# Substitutions in a minibinder against dTDP-4-dehydrorhamnose 3,5-epimerase

The starting design is a 67-residue minibinder that lays two helices and its N-terminal loop against a surface made mostly of loops on the bacterial enzyme dTDP-4-dehydrorhamnose 3,5-epimerase. All structures and effects described here are computed from predicted models of the interface, and none is measured.

Target sequence: MRFHATPLPDLIRVESDAPADARGSFRRIWCAESFAAAGVGFVPVQASLSSNLARHTLRGLHWQDAPYGEQKLVRCVAGAVWDVAVDMRRHSATYLQWHAAELSAENGVALFLPQGFAHGFLTLTDGAVVDYMIDAPYEPHAARGARWNDPAFGIDWPAAPAVLSQRDRDWPDHG

Starting design: QKPSDDDGQTVEARKERLARLISRLKNAGPEDRAWLEDQVRRLLEHIEKHLTPEEAREVLEFAARLL

The two are predicted to dock like this:
Amino acid sequence: MRFHATPLPDLIRVESDAPADARGSFRRIWCAESFAAAGVGFVPVQASLSSNLARHTLRGLHWQDAPYGEQKLVRCVAGAVWDVAVDMRRHSATYLQWHAAELSAENGVALFLPQGFAHGFLTLTDGAVVDYMIDAPYEPHAARGARWNDPAFGIDWPAAPAVLSQRDRDWPDHG
Amino acid sequence: QKPSDDDGQTVEARKERLARLISRLKNAGPEDRAWLEDQVRRLLEHIEKHLTPEEAREVLEFAARLL
Repeated sequence: MRFHATPLPDLIRVESDAPADARGSFRRIWCAESFAAAGVGFVPVQASLSSNLARHTLRGLHWQDAPYGEQKLVRCVAGAVWDVAVDMRRHSATYLQWHAAELSAENGVALFLPQGFAHGFLTLTDGAVVDYMIDAPYEPHAARGARWNDPAFGIDWPAAPAVLSQRDRDWPDHG
Repeated sequence: QKPSDDDGQTVEARKERLARLISRLKNAGPEDRAWLEDQVRRLLEHIEKHLTPEEAREVLEFAARLL
């Protein structure tokens, strides 16, 4: 596995090869030894799939507040998404700044989000499936959301969302 | 008197965001126009909340020259 810094401190882009032959390909999506060797403290306790029917489905922005903060490894395993992280750490030099990457089954790119980052995505294809590995259980009282188009973030979404939940439509502006 | 901007964004960064939105709006097809108009409106409201009247006028005059 290869680990690349992003413009946002502690937000990491993760790459894995997918060697192929006549049967298809094989990609390692998680390796505890590789994360430890990179100095990334991450012990997943849950893994989940998000299945999205239509292109331009939006989910987010979501995170879990301290002391119930979560770290995430986010990957697209079918189709493609435009994946975004926002630094919500009030003392960060990059507070309220965002970074996005295209995640796809073809490119095998993943984002590692440390605690204190809001997460969301816009699907770029029909039938996109997002894989999450998360190192904390869901704590509903600590669950937080922010509006996808909040002008405090200024996220340059590549298209208008066609589908999103009422909850994600109705988050208040950060401020 | 407007509250201080505490989100780390400069007057120049806000000009860049507004310029990008205006450019996208000018090039928008019918399915994107309403959404981008709403983004411009929300950014203008945000500017007024976070900038002094003089700073907000500077940003808006800059944006008007792009139209």

On the binder's first helix, Arg20 forms a salt bridge with target Asp156, while Arg17 and Arg24 hydrogen-bond to the target backbone at Pro151 and Trp157, respectively. Gln9, in the binder's loop, bonds to the backbone of target Ala152.

On the second helix, Trp35 lies against target Trp148, Trp157, Ala159 and Ala160, and His46 rests on target Pro151 and Ala152. Binder Arg42 pairs with target Asp173 but also sits near the like charge of target Arg147. Binder His50 bonds to the backbone of target Gly175.

## Mutant 1: R20E

With R20E on the first helix, the design ranks far worse than the start. The substitution puts a negative charge where arginine pairs with the negative Asp156 of the target, and the model no longer places the binder reliably. Attraction has probably turned into repulsion.

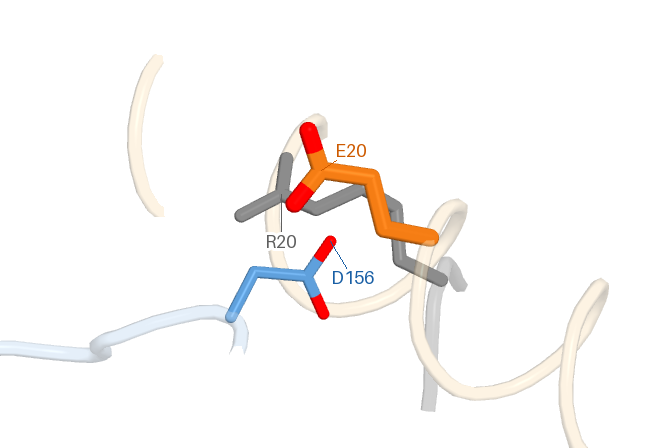
R20E beside target Asp156, with the old side chain in gray, the new one in orange and the target in blue. In every panel, a dashed line is a polar contact in that particular model; a bond that most other predictions lack is treated as absent in the text.

## Mutant 2: R20F

Predicted affinity is also far lower with R20F. Phenylalanine is large but uncharged, so it cannot keep the salt bridge to target Asp156, and no dependable binding arrangement emerges. This suggests that losing arginine is costly even without a repelling charge.

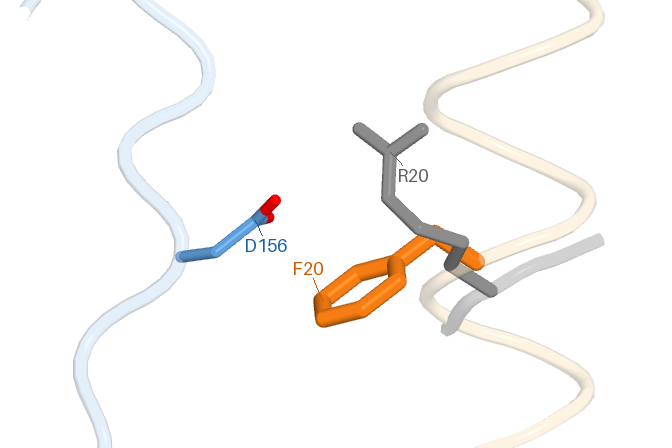
R20F shown with target Asp156.

## Mutant 3: R24T

R24T, one turn further along the first helix, is expected to give a far weaker binder than the start. Arg24 donates a hydrogen bond to the backbone of target Trp157, and threonine is probably too short to span that gap. The mutant's position on the target is too uncertain to assign new contacts.

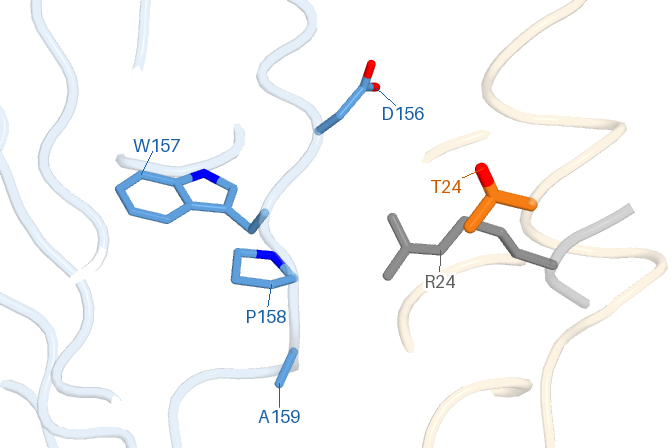
R24T with target Asp156, Trp157, Pro158 and Ala159.

## Mutant 4: R20Y and H46I

Together, R20Y and H46I rank far worse than the start. One removes the charge that pairs with target Asp156, and the other replaces the second-helix ring resting on target Pro151 and Ala152. No trustworthy complex is predicted, and this mutant alone cannot apportion the loss between the two.

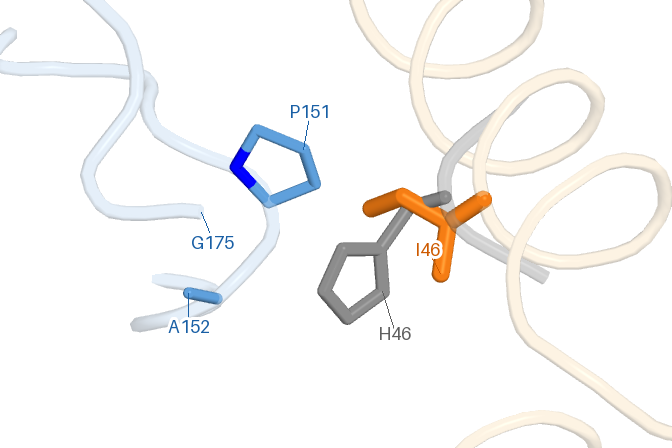
H46I with target Pro151, Ala152 and Gly175, the mutant being overlaid on the earlier design's pose.

## Mutant 5: L43V

L43V, on the second helix, leaves predicted affinity about the same. Leucine only grazes target Pro151, and the smaller valine does likewise. Neither hydrocarbon side chain appears to contribute much to the interface, and the starting design remains the running best.

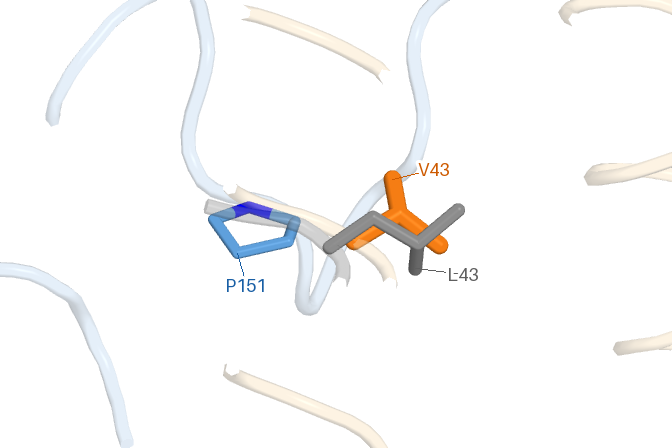
L43V next to target Pro151.

## Mutant 6: R20Y

On its own, R20Y ranks far below the start. Tyrosine has a hydroxyl that can donate a hydrogen bond, but it offers target Asp156 no positive charge, and the binder finds no well-defined placement. This substitution is therefore enough to cause a large drop without H46I.

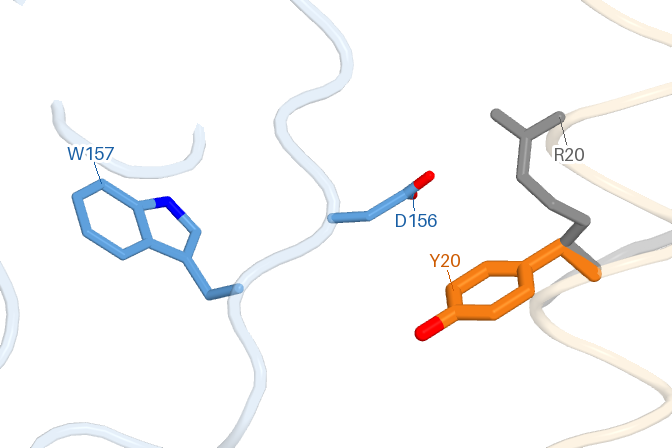
R20Y with target Asp156 and Trp157, the mutant being superimposed on the earlier design's pose.

## Mutant 7: L43Q

Predicted affinity is higher with L43Q, and this mutant becomes the running best. Where leucine hardly reaches target Pro151, glutamine sits against it and hydrogen-bonds to its backbone. Binder Arg17 also gains contact with target Gly154.

Loops often leave backbone groups free to take a hydrogen bond. The glutamine amide can supply one, whereas leucine and valine cannot, which plausibly explains the order of these three residues.

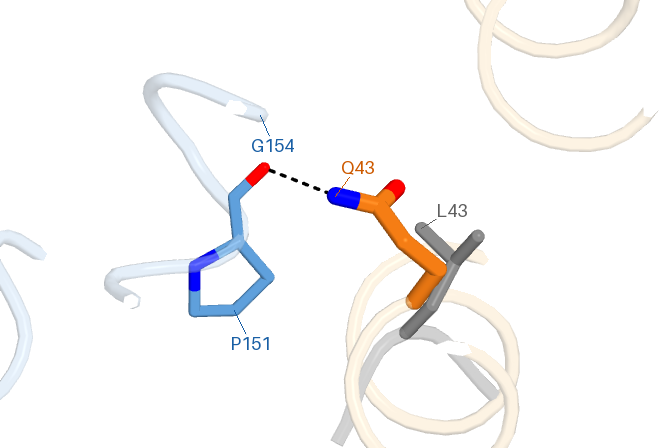
L43Q with target Pro151 and Gly154.

## Mutant 8: H46I

Added to the design carrying L43Q, H46I is expected to make a far weaker binder. Histidine lies against target Pro151 and Ala152, but with isoleucine the complex cannot be modelled with any certainty. A flat, polar ring may fit this stretch of loop better than a branched hydrocarbon does. His46 stays.

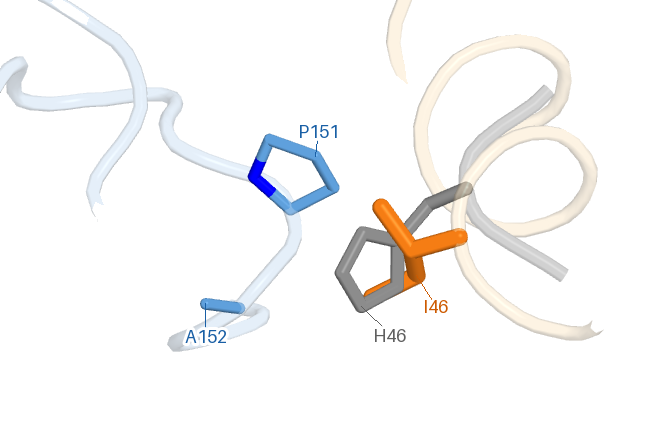
H46I beside target Pro151 and Ala152.

## Mutant 9: Q9N

The loop substitution Q9N ranks about level with the running best and is not carried forward. Asparagine is one carbon shorter than glutamine but keeps the hydrogen bond to the backbone of target Ala152, so either amide seems to serve. Binder Arg42 picks up contact with target Pro151 without an evident benefit.

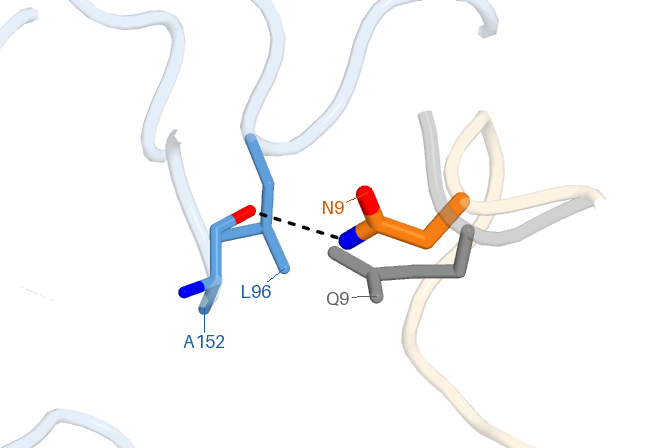
Q9N with target Leu96 and Ala152.

## Mutant 10: Q39H

Q39H, on the second helix, lowers predicted affinity, so the running best is unchanged. Histidine keeps glutamine's contact with target Asn149 and adds a hydrogen bond to the backbone of target Ile155. Nearby, however, binder Arg42 loses its bond to the backbone of target Asn149 and its salt bridge with target Asp173, while gaining contact with target Pro151. Accommodating the rigid ring may cost more than its new hydrogen bond returns.

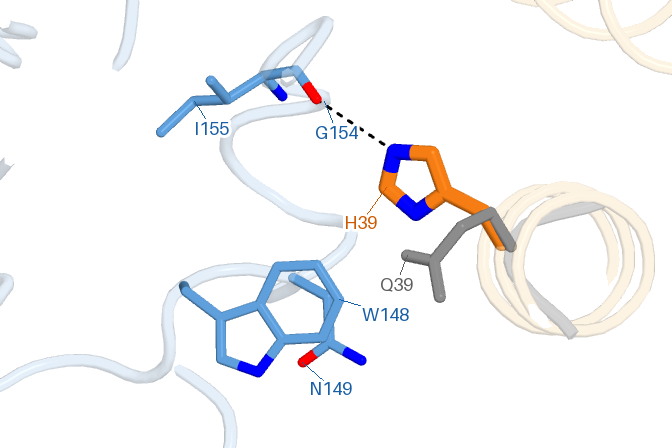
Q39H among target Trp148, Asn149, Gly154 and Ile155.

## Mutant 11: D7P

The mutant with D7P in the N-terminal loop ranks better, and the substitution joins L43Q in the running best. Aspartate only skims target Ala93, Tyr95, Leu96 and Gln97, whereas proline settles against Ala93. Elsewhere, binder Arg42 gains contact with target Pro151, and binder His46 bonds to the backbone of target Gly175. Proline may help by stiffening the loop and by replacing a charge that has no clear partner.

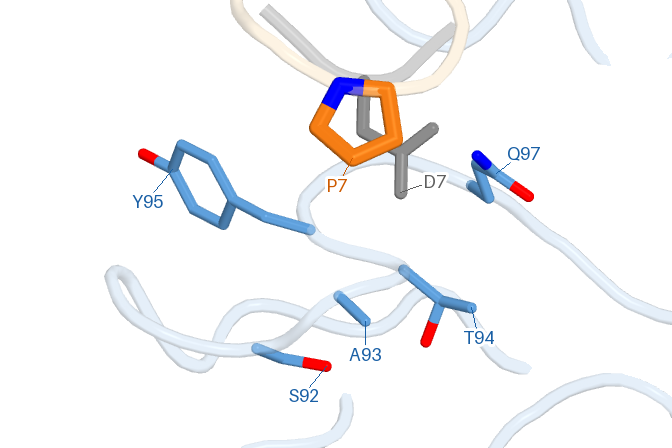
D7P with target Ser92, Ala93, Thr94, Tyr95 and Gln97.

## Mutant 12: D6I

D6I, at the neighboring loop position, makes little difference to predicted affinity, and the running best stands. Aspartate and isoleucine both lie against target Tyr95. A hydrophobic side chain might seem the better match for an aromatic ring, but the exchange brings no visible advantage here.

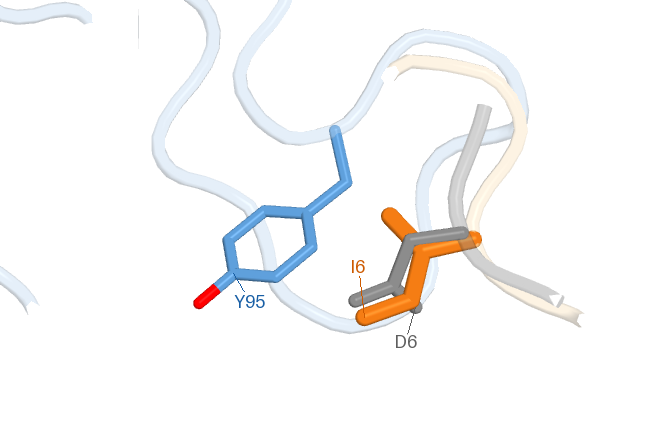
D6I next to target Tyr95.

## Mutant 13: R20Y

Made on the current running best, R20Y again ranks far worse. The salt bridge to target Asp156 is no longer possible, and the prediction fails to settle on a binding mode. The gains at binder positions 7 and 43 evidently do not make up for the arginine.

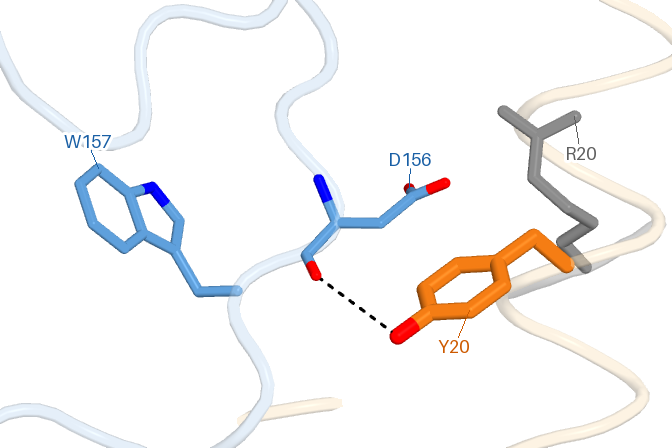
R20Y beside target Asp156 and Trp157.

## Mutant 14: D6A

The D6A mutant is expected to bind about as well as the running best and is not kept. Alanine gives up aspartate's closer contact with target Tyr95 and merely brushes that residue and target Leu96. With aspartate, isoleucine and alanine ranking alike, position 6 seems to matter little in this background.

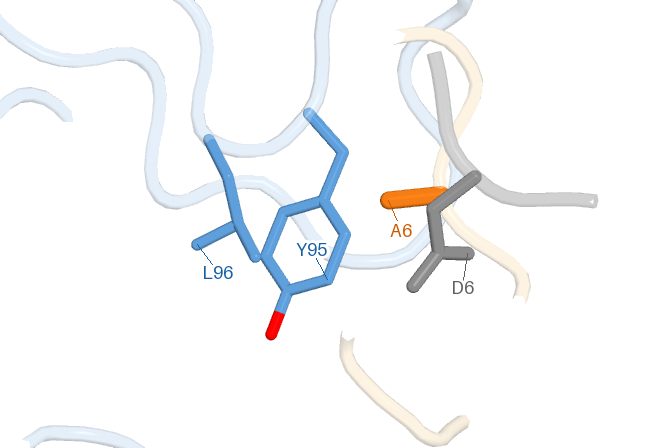
D6A with target Tyr95 and Leu96.

## Mutant 15: H50R

The ranking holds roughly steady with H50R, near the end of the second helix. Arginine, like histidine, rests against target Gly175 and hydrogen-bonds to its backbone. A salt bridge also appears between binder Asp6 and target Arg90, but it brings no clear gain, and His50 is retained.

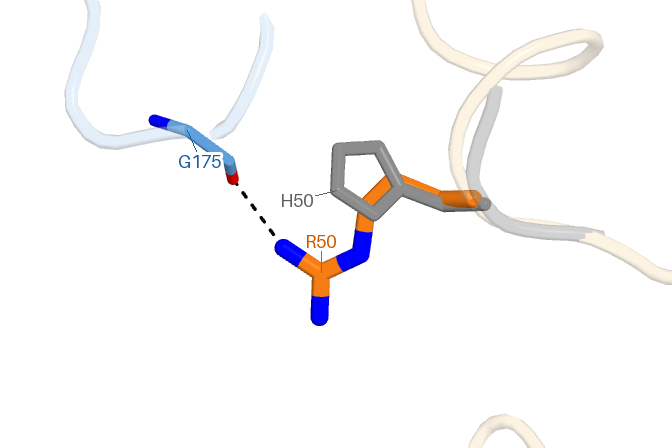
H50R next to target Gly175.

## Mutant 16: P3W and D6I

Combining P3W and D6I gives what is expected to be a stronger binder, and both enter the running best. Pro3, in the binder's loop, has no consistent contact with the target, whereas tryptophan lies against target Leu96 and Ala152. Ile6 keeps the contact with target Tyr95.

Some contacts are given up: binder Pro7 eases away from target Ala93, binder His46 loses its hydrogen bond to target Gly175, and binder His50 no longer rests against that glycine. Because D6I alone changes little in the same background, the gain probably comes from the large indole ring covering nonpolar surface. P3W is not tested alone, so a joint effect remains possible.

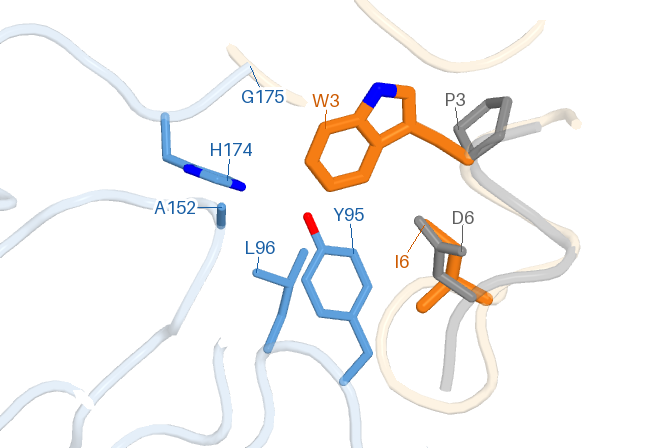
P3W and D6I with target Tyr95, Leu96, Ala152, His174 and Gly175.

## Mutant 17: P7M

Predicted affinity is lower with P7M, so proline stays. In this background, both side chains make only glancing contact with target Ala93 and Gln97. The mutant even gains a salt bridge from binder Arg42 to target Asp173, and target Gly175 gains a backbone hydrogen bond from binder Lys49 and contact with binder His50. The contacts do not explain the drop. Proline's advantage over both aspartate and methionine may lie in how it restrains the loop.

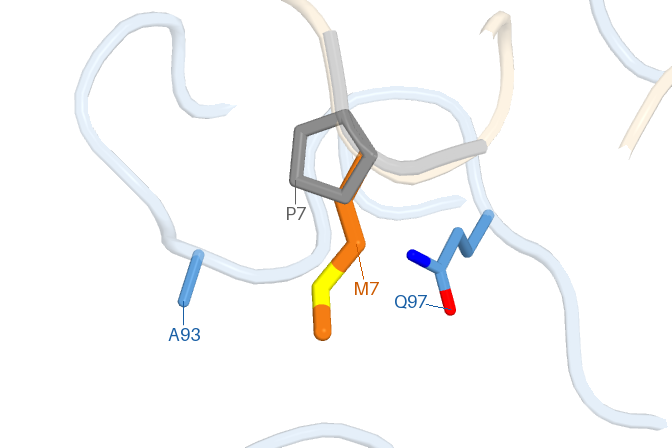
P7M with target Ala93 and Gln97.

## Mutant 18: Q39L

Q39L ranks better than the running best and is carried forward. Glutamine now sits only loosely by target Trp148 and Asn149, while leucine fits closely against Asn149. Binder His46 loses its contact with target Ala152. Since leucine improves on glutamine and histidine falls short of it, this position seems to reward nonpolar packing more than hydrogen bonding.

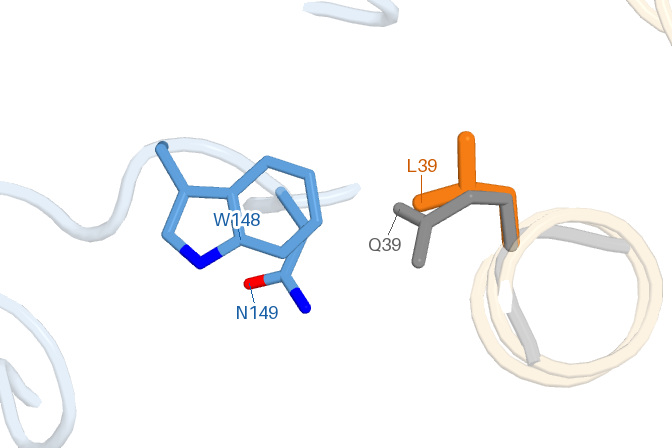
Q39L beside target Trp148 and Asn149.

## The combined design: P3W, D6I, D7P, Q39L and L43Q

The best design overall carries these five substitutions. It ranks far better than the start, and its interface is predicted with confidence.

Final design: QKWSDIPGQTVEARKERLARLISRLKNAGPEDRAWLEDLVRRQLEHIEKHLTPEEAREVLEFAARLL

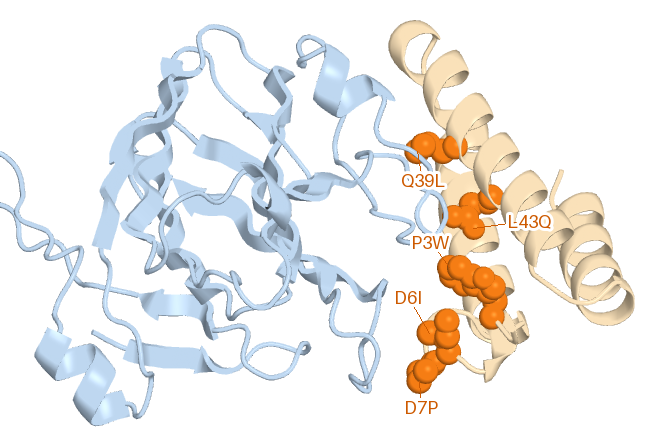
The whole final complex, with the target in pale blue, the binder in pale orange and the side chains that differ from the start as orange spheres.

## What this target wants from a binder

The predictions favor a binder that follows the target loop from Trp148 to Ala160, offering hydrogen bonds to its backbone and a positive charge to Asp156. The most sensitive binder positions tested are Arg20, which supplies that charge, Arg24, which reaches the backbone of target Trp157, and His46, whose ring rests on target Pro151. Binder Arg17 and Trp35 also contact this loop in the final design, though neither is varied.

On the second helix, the models prefer glutamine at position 43, bonding to the backbone of target Pro151, and leucine at 39, against target Asn149. In the binder's loop, they favor proline at 7 and, alongside Ile6, tryptophan at 3 to cover target Leu96 and Ala152. Position 6 tolerates varied side chains, position 9 accepts either amide, and position 50 takes histidine or arginine.

The predictions argue against acidic or aromatic residues at binder position 20, threonine at 24 and isoleucine at 46, and less strongly against histidine at 39 and methionine at 7. Those last two mutants gain polar contacts yet rank worse, so an extra hydrogen bond or salt bridge is not enough reason to choose a side chain for this surface.